# Antibody substitutions against the toxin RelE

The target is the addiction module toxin RelE from Sphingobacteriales.

Target sequence: MHLEFLITEPFDNDMKSLLPVLQKRIKKTINSISGSLLNGKDKFTGRASMPHSFNLKDGLTSSLYLVEVGEGKKMIVAVDDDPIFDKLSLTLFRLVDNEKGDSVYKEIGQRLYKNQGLLK

Starting Fv, with heavy (HC) and light (LC) chains each numbered sequentially: VH: QVQLVQSGSELKKPGASVRISCKASGYNVRNTSLNWVRQAPGQGLEWMGWIYFYLEQITYAQAFTGRFVFSLDTSVNTAYLQINSLEAGDTAVYYCARSIKRQRGALDYWGQGTLVTVSS VL: QSALTQPPSASGSPGQSVTISCTGTSSDVGRRNTISWYQQHPGSAPKLIIYEVSKRPSGVPDRFSGSKSGNTASLTVSGLQAEDEADYYCSSPGGINTMVFGGGTKLTVL

Predicted starting complex, target first:
């Protein structure tokens, strides 16, 4: 099982807007909490939530999480299992202030699933 | 143009340390890793491990989990391999090589190699 | 424990085809589509010639082809030319977040 990250340009822009010391702390936290996905324990060591549900086709459920990463920040991340290549892929969409987490999560999920043709 | 430029050859005595650099240029490192590969004289390739640029996540091959230390300076897109307590058996060419998600971990660009010679 | 077995040598005459094998286990070569092949001339860094079992990077001639059957990946070099004389290595995923190389095959053009 491999853990792979896809860092999106919006996420990178969000990260670059922070002081270097904060960037370093948040990256350390992301590394630390992502390891839990390989061990089958609580996702992101209990820091993950799904604050909005999406009405998806064919009984599909969302793979999009809102994850606390410290320093008053949350990230929006999709977790996708690829058993053909024995990997777990994490797509990091945004890094936002705690109070913006729910609204940005909803916006990202609506856009993501609309673009994939998955919304009912 | 993708380039991986390594530091020059090194001649060392047993017990010393060496630090090899690998500077990446000509591409966006955001979703890439650098791999370290050893080739002793007349021998095959040995994968030593990799470091993911963005999150600085490190994986060592089991045989290299002691005296070998990977690090990054992200301000200049440079990876480092430090070998501590050098032994005669560490005499080899050391390569850095890039991997990207799209090619599923294939090593598509290689540095020119750095010869480390350990002699008593 | 994942050792990839390659023959230590292979040879052929100009214009012939040569196939180099890379044998692993069902948990590496058999399960995965992440087999790669590298060519290395003396004094030079390795060069990627095949990835994902059978895909060629841009600039690699189509006389290099790759395939897989069961636990064995194969590199075929057709229309053999003098410059094909080199060492060839396969690679596969190992354990978690790791990879391994085969032992290498020295291809001689007679």
């Amino acid at each position: 099982m491999h853990l792979e990250f896809l860092i999106t340009e919006p996420f990178d822009n969000d990260m670059k807007s922070l002081l270097p010391v904060l960037q370093k702390r948040i990256k350390k936290t992301i590394n630390s909490i992502s390891g839990s996905l390989l061990n089958g324990k609580d996702k992101f060591t209990g820091r993950a939530s799904m604050p909005h549900s999406f009405n998806l086709k064919d009984g599909l459920t969302s793979s999009l999480y809102l994850v606390e990463v410290g320093e008053g920040k949350k990230m929006i991340v999709a977790v996708d299992d690829d058993p053909i290549f024995d990997k777990l892929s994490l797509t990091l969409f945004r890094l936002v202030d705690n109070e913006k987490g729910d609204s940005v999560y909803k916006e990202i999920g609506q856009r993501l699933y609309k673009n994939q043709g998955l919304l009912k | 143009q993708v380039q991986l430029v390594q530091s020059g050859s090194e001649l060392k005595k047993p017990g010393a340390s060496v630090r090899i650099s690998c500077k990446a240029s000509g591409y966006n490192v955001r979703n890439t890793s650098l791999n370290w590969v050893r080739q002793a004289p007349g021998q095959g390739l040995e994968w030593m491990g990799w470091i993911y640029f963005y999150l600085e996540q490190i994986t060592y091959a089991q045989a290299f989990t002691g005296r070998f230390v990977f690090s990054l300076d992200t301000s200049v897109n440079t990876a480092y391999l430090q070998i501590n307590s050098l032994e005669a058996g560490d005499t080899a060419v050391y390569y850095c090589a890039r991997s990207i998600k799209r090619q599923r971990g294939a090593l598509d660009y290689w540095g020119q190699g750095t010869l480390v010679t350990v002699s008593s | 424990q994942s050792a990839l077995t390659q023959p230590p040598s292979a040879s052929g005459s100009p214009g012939q085809s040569v196939t180099i094998s890379c044998t692993g286990t069902s948990s590496d070569v058999g399960r995965r589509n992440t087999i790669s092949w590298y060519q290395q001339h003396p004094g030079s860094a390795p060069k990627l010639i095949i990835y994902e079992v059978s895909k060629r990077p841009s600039g690699v001639p189509d006389r290099f082809s790759g395939s897989k059957s069961g636990n064995t990946a194969s590199l075929t070099v057709s229309g053999l030319q003098a410059e094909d004389e080199a060492d060839y290595y396969c690679s596969s995923p190992g354990g978690i977040n790791t990879m391994v190389f085969g032992g290498g095959t020295k291809l001689t053009v007679l």

All structures and binding effects here come from computation rather than measurement.

## Candidate 1

HC Tyr54 in CDR-H2 lies against target Ile7, Phe11, Asp12 and Lys27, hydrogen-bonding to Asp12 and, through its backbone, Lys27. LC Thr98 in CDR-L3 grazes target His2. How does HC Tyr54His + LC Thr98Tyr compare with the parent, the starting design?

Prediction: It greatly underperforms in silico, with no reliable pose. The shorter histidine may not span tyrosine's contacts.

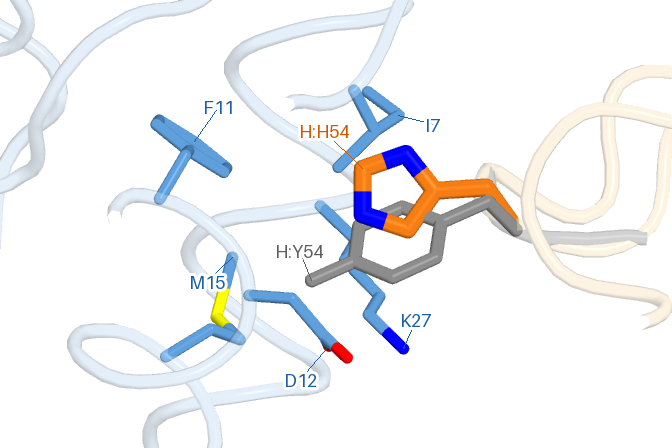
HC Tyr54His on the parent's pose near target Ile7, Phe11 and Asp12, with the old side chain gray, the new orange and target residues blue. Each close-up shows one of several predicted models, with close polar atoms joined by dashes; the text goes by what most predictions agree on, which may be fewer bonds.

## Candidate 2

HC Arg30 in CDR-H1 contacts target Ile7, Glu9 and Asp12, hydrogen-bonding to Ile7's backbone and salt-bridging Asp12. LC Pro93 in CDR-L3 brushes target His2. What follows from HC Arg30Trp + LC Pro93Phe?

Prediction: The pair underperforms badly in silico, and its placement is uncertain. Tryptophan probably suits this acidic patch poorly.

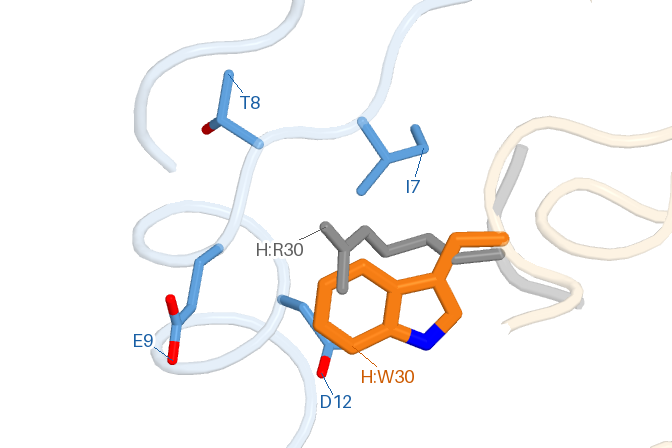
HC Arg30Trp beside target Ile7, Glu9 and Asp12.

## Candidate 3

In CDR-L3, LC Gly95 skims target His2, while LC Asn97 hydrogen-bonds to His2 and the Leu3 backbone. How does LC Gly95Tyr + Asn97Tyr fare?

Prediction: In silico, it underperforms by a wide margin. LC Tyr95 finds no lasting contact, and LC Tyr97 rests on target His2 and Leu3 without asparagine's hydrogen bonds. A new bond from HC Tyr52 to the target Phe5 backbone apparently cannot compensate.

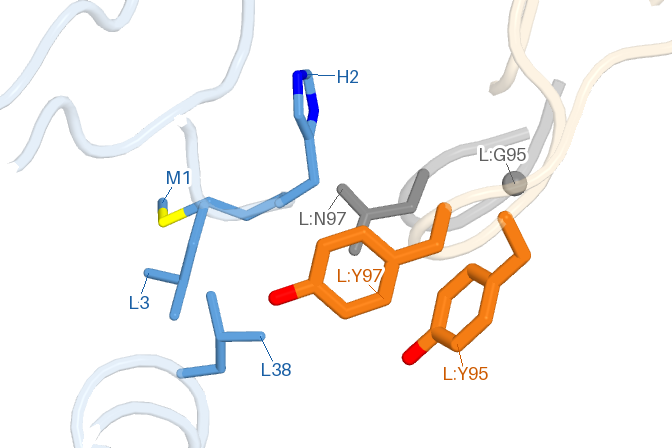
LC Gly95Tyr + Asn97Tyr near target His2 and Leu3.

## Candidate 4

HC Asn31 in CDR-H1 touches target Leu6 and Ile7 and hydrogen-bonds to Ile7's backbone. HC Tyr54 covers target Ile7 and Phe11. What does HC Asn31Leu + Tyr54Arg do?

Prediction: It underperforms heavily in silico, yielding no dependable pose. Leucine's side chain cannot hydrogen-bond and arginine lacks an aromatic ring; either could matter.

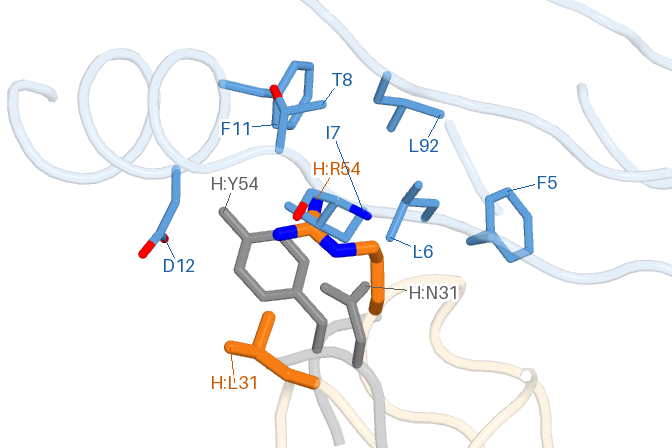
HC Asn31Leu + Tyr54Arg on the parent's pose near target Leu6, Ile7 and Phe11.

## Candidate 5

HC Tyr52 in CDR-H2 leans on target Phe5, and HC Asn31 bonds to the same strand at Ile7. Where does HC Asn31Gly + Tyr52Ser land?

Prediction: Far behind the parent: it underperforms in silico without a settled pose. The smaller residues probably leave the strand poorly covered.

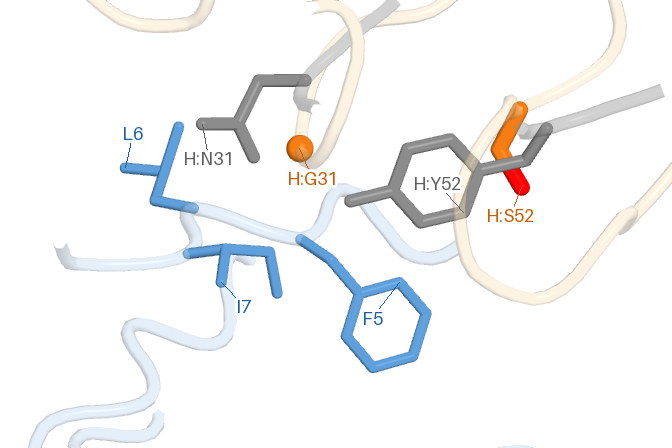
HC Asn31Gly + Tyr52Ser beside target Phe5, Leu6 and Ile7.

## Candidate 6

HC Leu55 in CDR-H2 nestles against target Phe5, Lys27 and Ile30. HC Arg104 in CDR-H3 salt-bridges target Asp82 and touches Phe85, close to the like-charged Lys87. What about HC Leu55Lys + Arg104Tyr?

Prediction: This candidate severely underperforms in silico, and no trustworthy pose emerges. Lysine plausibly puts a charge into a largely nonpolar spot.

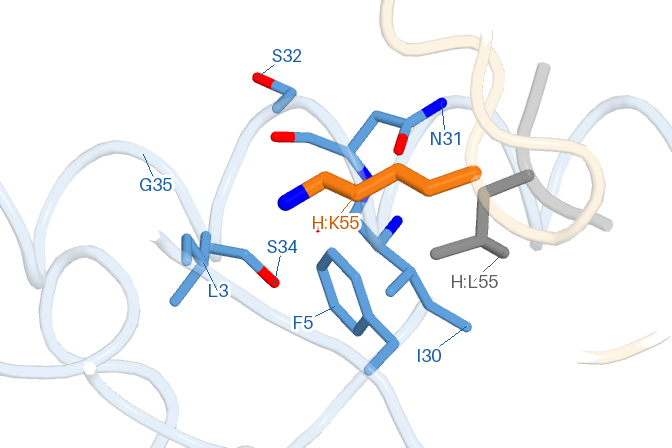
HC Leu55Lys on the parent's pose near target Phe5, Ile30 and Asn31.

## Candidate 7

HC Tyr54 hydrogen-bonds to target Asp12, and LC Asn97 to target His2 and Leu3. How does HC Tyr54Trp + LC Asn97Trp compare?

Prediction: It greatly underperforms in silico, leaving the pose unresolved. The bulky indoles may be unable to reproduce those bonds.

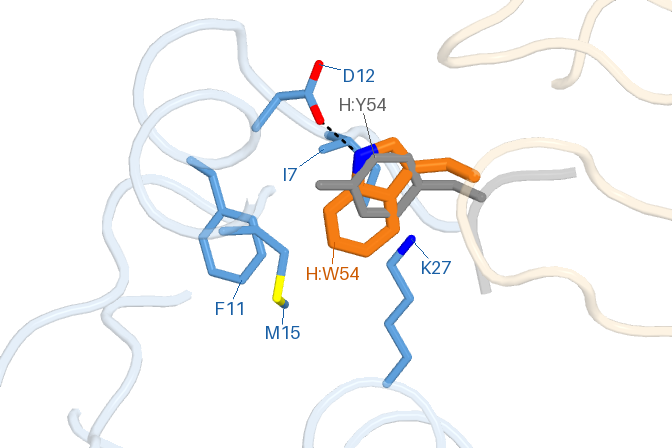
HC Tyr54Trp near target Ile7, Phe11, Asp12 and Lys27.

## Candidate 8

HC Tyr52 meets target Phe5, while HC Arg104 meets target Asp82 and Phe85. What results from HC Tyr52Lys + Arg104Ile?

Prediction: The combination underperforms sharply in silico, with no credible pose. Losing the ring against target Phe5 is a possible cause, though neither substitution is tested alone.

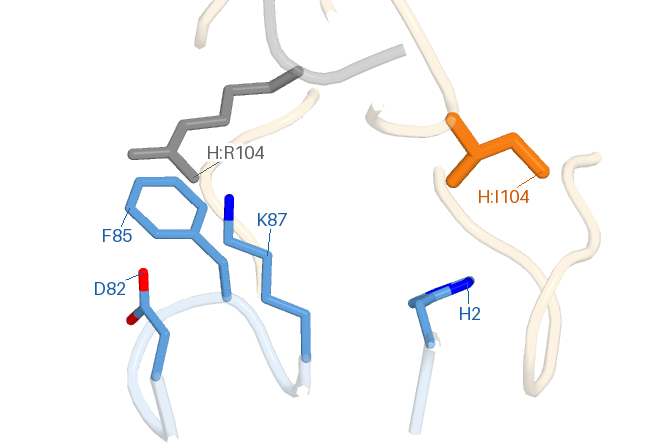
HC Arg104Ile on the parent's pose near target Asp82, Phe85 and Lys87.

## Candidate 9

HC Arg30 pairs with target Asp12 and bonds to the Ile7 backbone; LC Thr98 hardly reaches target His2. How does HC Arg30Leu + LC Thr98Phe perform?

Prediction: It underperforms substantially in silico. HC Leu30 still touches target Ile7 and Asp12, LC Phe98 contacts His2, and HC Lys101 reaches Glu4. However, arginine's polar bonds disappear, HC Leu55 leaves target Ile30 and LC Asn97 releases Leu3's backbone. These losses likely outweigh the added packing.

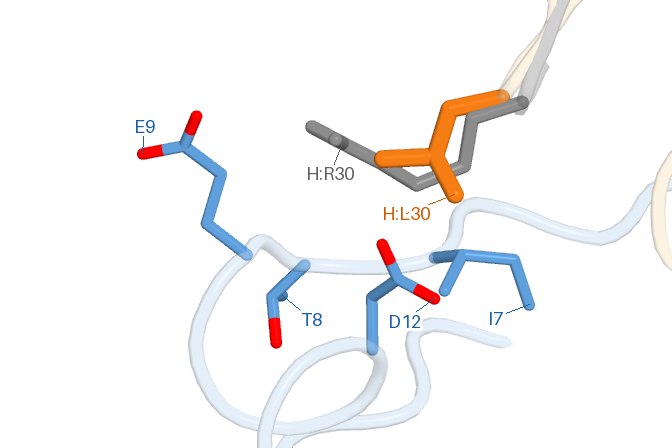
HC Arg30Leu beside target Ile7, Glu9 and Asp12.

## Candidate 10

HC Arg30 and HC Arg104 salt-bridge target Asp12 and Asp82, respectively. What is the effect of HC Arg30Glu + Arg104Asn?

Prediction: It plainly underperforms in silico. HC Glu30 pairs with target Lys16 but sits near the like-charged Asp12. HC Asn104 holds no stable contact, and HC Asn31 loses target Leu6. The new salt bridge may only partly offset these costs.

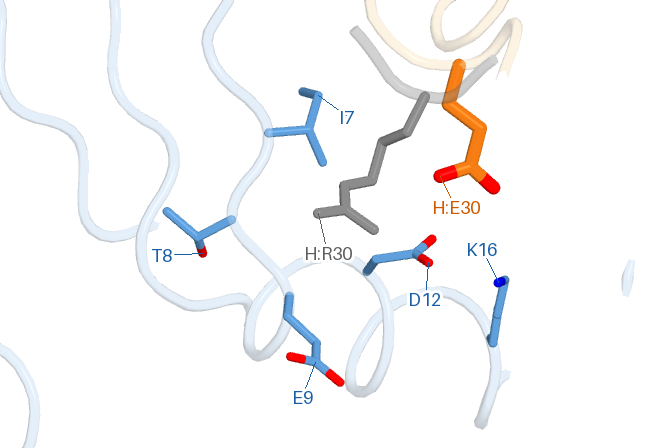
HC Arg30Glu near target Asp12 and Lys16.

## Candidate 11

HC Arg30 reaches across target Ile7, Glu9 and Asp12, while HC Glu56 in CDR-H2 grazes target Asn31. How does HC Arg30His + Glu56Asn fare?

Prediction: In silico it underperforms by far, and its pose is doubtful. Histidine, shorter and mostly neutral, probably replaces arginine poorly.

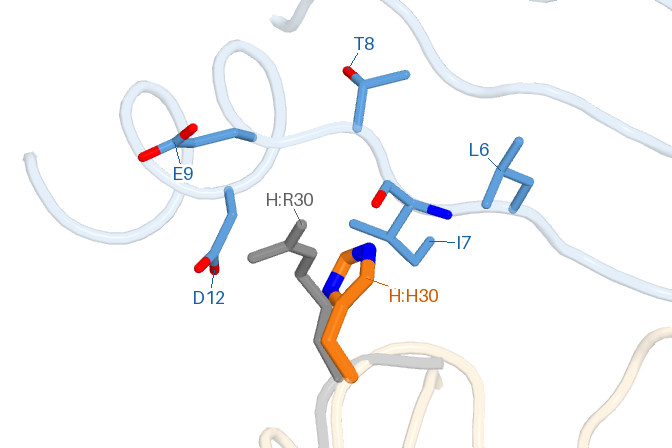
HC Arg30His on the parent's pose near target Ile7, Glu9 and Asp12.

## Candidate 12

HC Arg30 engages target Ile7 and Asp12, and HC Leu55 sits against target Phe5 and Ile30. What does HC Arg30Ser + Leu55Asn bring?

Prediction: It too underperforms heavily in silico, without a convincing pose. Serine lacks arginine's reach and charge, and asparagine likely fits leucine's nonpolar surroundings poorly.

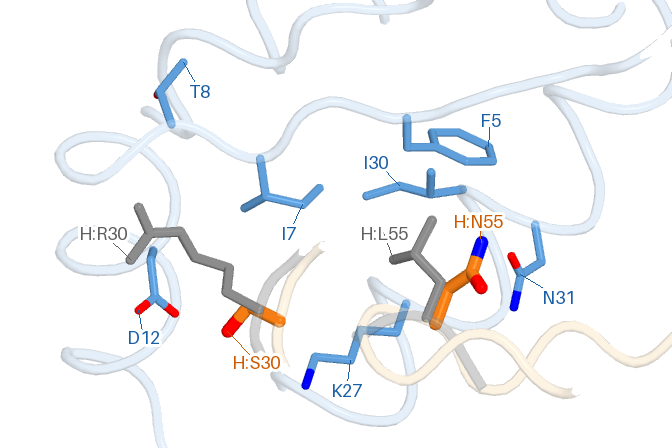
HC Arg30Ser + Leu55Asn on the parent's pose near target Phe5, Asp12 and Ile30.

## Candidate 13

HC Tyr52 rests on target Phe5, and HC Lys101 in CDR-H3 brushes target Glu4 and Leu6. What follows from HC Tyr52Phe + Lys101Gln?

Prediction: It greatly outperforms in silico and becomes the parent. HC Phe52 contacts both target Phe5 and Ile7, HC Gln101 hydrogen-bonds to Phe5's backbone, and HC Arg104 no longer sits near target Lys87. A nonpolar ring and a neutral amide appear to suit this strand, though their separate contributions are unknown.

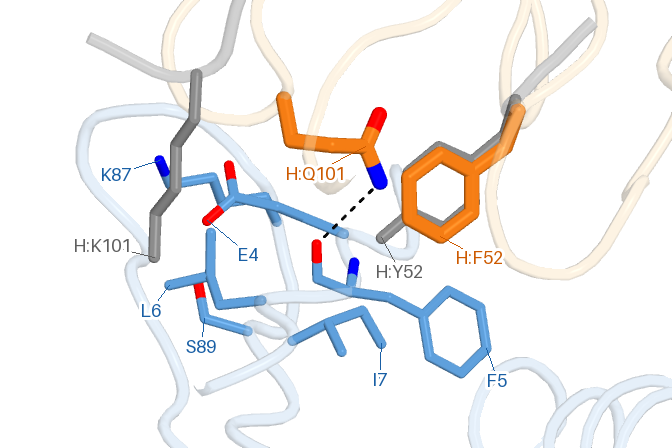
HC Tyr52Phe + Lys101Gln along target Glu4, Phe5, Leu6 and Ile7.

## Candidate 14

In this parent, LC Glu52 in CDR-L2 touches target Phe85, and LC Asn97 hydrogen-bonds to the backbones of target Met1 and Leu3. How does LC Glu52Phe + Asn97Trp compare?

Prediction: It clearly underperforms in silico. LC Phe52 makes no persistent contact, and LC Arg32 stops packing against target Asp86. LC Trp97 touches target Leu3 and Leu38 and bonds through its backbone to His2, seemingly a poor trade for asparagine's bonds.

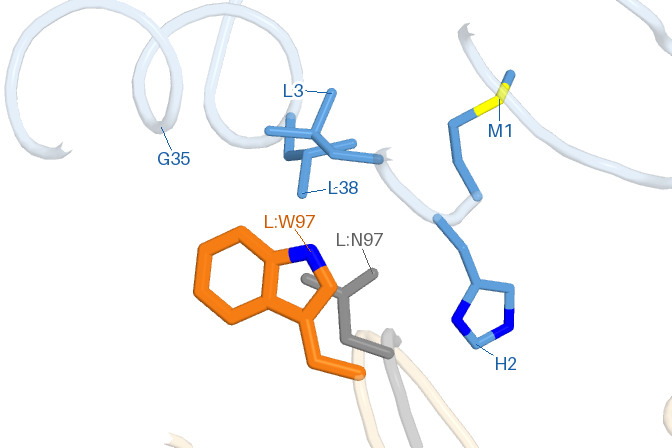
LC Asn97Trp near target His2, Leu3 and Leu38.

## Candidate 15

HC Arg104 now lies against target His2, hydrogen-bonding to it and to Leu3's backbone. LC Gly30 in CDR-L1 has no regular target contact. What does HC Arg104Ile + LC Gly30Arg do?

Prediction: The pair clearly outperforms in silico and is carried forward as the parent. HC Ile104 contacts target His2 and Lys87, while LC Arg30 takes over the target Asp86 salt bridge from LC Arg32. LC Asn33 bonds to target Ile84's backbone and LC Thr34 touches Phe85, although LC Asp28 nears the like-charged Asp86.

A closer grip on this target loop may explain the gain. HC Arg104Ile also appeared in candidate 8, so its value may depend on the accompanying residues.

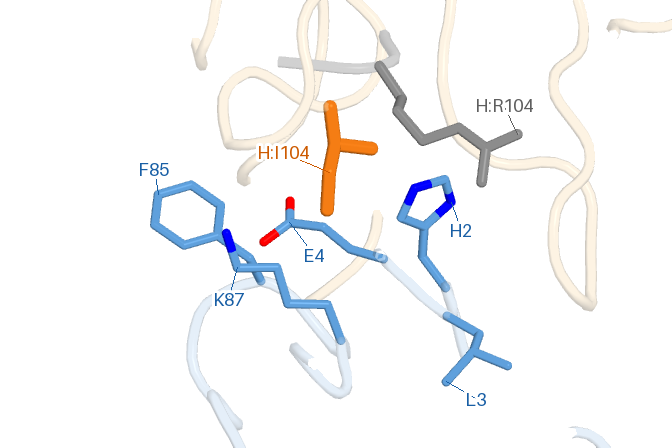
HC Arg104Ile near target His2, Phe85 and Lys87.

## Candidate 16

HC Tyr54 still contacts target Ile7, Phe11, Asp12 and Lys27, and HC Gln57 in CDR-H2 touches target Asn31. How does HC Tyr54Ile + Gln57Met fare?

Prediction: It underperforms by a large margin in silico, and the pose moves. HC Met57 adds target Phe5, but HC Ile54 loses Phe11 and Asp12, and HC Leu55 slips off Lys27. Tyrosine's ring and hydroxyl probably help anchor this loop.

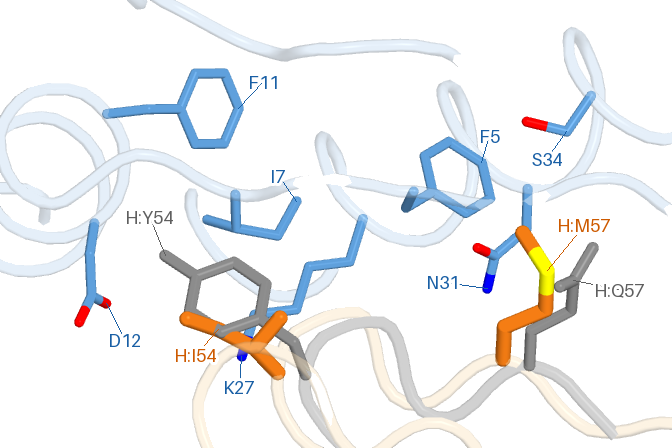
HC Tyr54Ile + Gln57Met near target Phe5, Ile7, Asp12 and Asn31.

## The final design

Candidate 15 is the best overall and far outperforms the starting design in silico, with a confidently modelled interface. It carries HC Tyr52Phe + Lys101Gln + Arg104Ile and LC Gly30Arg.

Final sequence: VH: QVQLVQSGSELKKPGASVRISCKASGYNVRNTSLNWVRQAPGQGLEWMGWIFFYLEQITYAQAFTGRFVFSLDTSVNTAYLQINSLEAGDTAVYYCARSIQRQIGALDYWGQGTLVTVSS VL: QSALTQPPSASGSPGQSVTISCTGTSSDVRRRNTISWYQQHPGSAPKLIIYEVSKRPSGVPDRFSGSKSGNTASLTVSGLQAEDEADYYCSSPGGINTMVFGGGTKLTVL

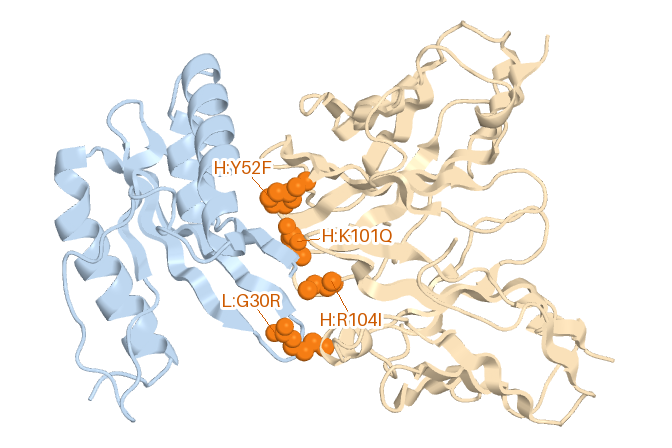
The final complex, with the target pale blue, the binder pale orange and substituted side chains as orange spheres.

## What this target wants

The predictions favor hydrogen bonds along the target's N-terminal backbone: LC Asn97 to Met1 and Leu3, HC Gln101 to Phe5, and HC Arg30 and Asn31 to Ile7. Beside these, they favor nonpolar cover from HC Phe52 and Leu55 on target Phe5, and HC Tyr54, whose ring meets target Ile7 and Phe11 and whose hydroxyl can bond to Asp12.

Around target Ile84 to Lys87, the preferred combination is a positive charge at LC 30 facing Asp86, nonpolar HC Ile104 beside Lys87, and LC Asn33, Thr34 and Glu52 against Phe85.

The predictions discourage replacing HC Arg30, Asn31 or Tyr54, putting small polar or charged residues at HC 52 or 55, and adding aromatic bulk to CDR-L3. Because all substitutions came in pairs, each single-position preference remains an inference.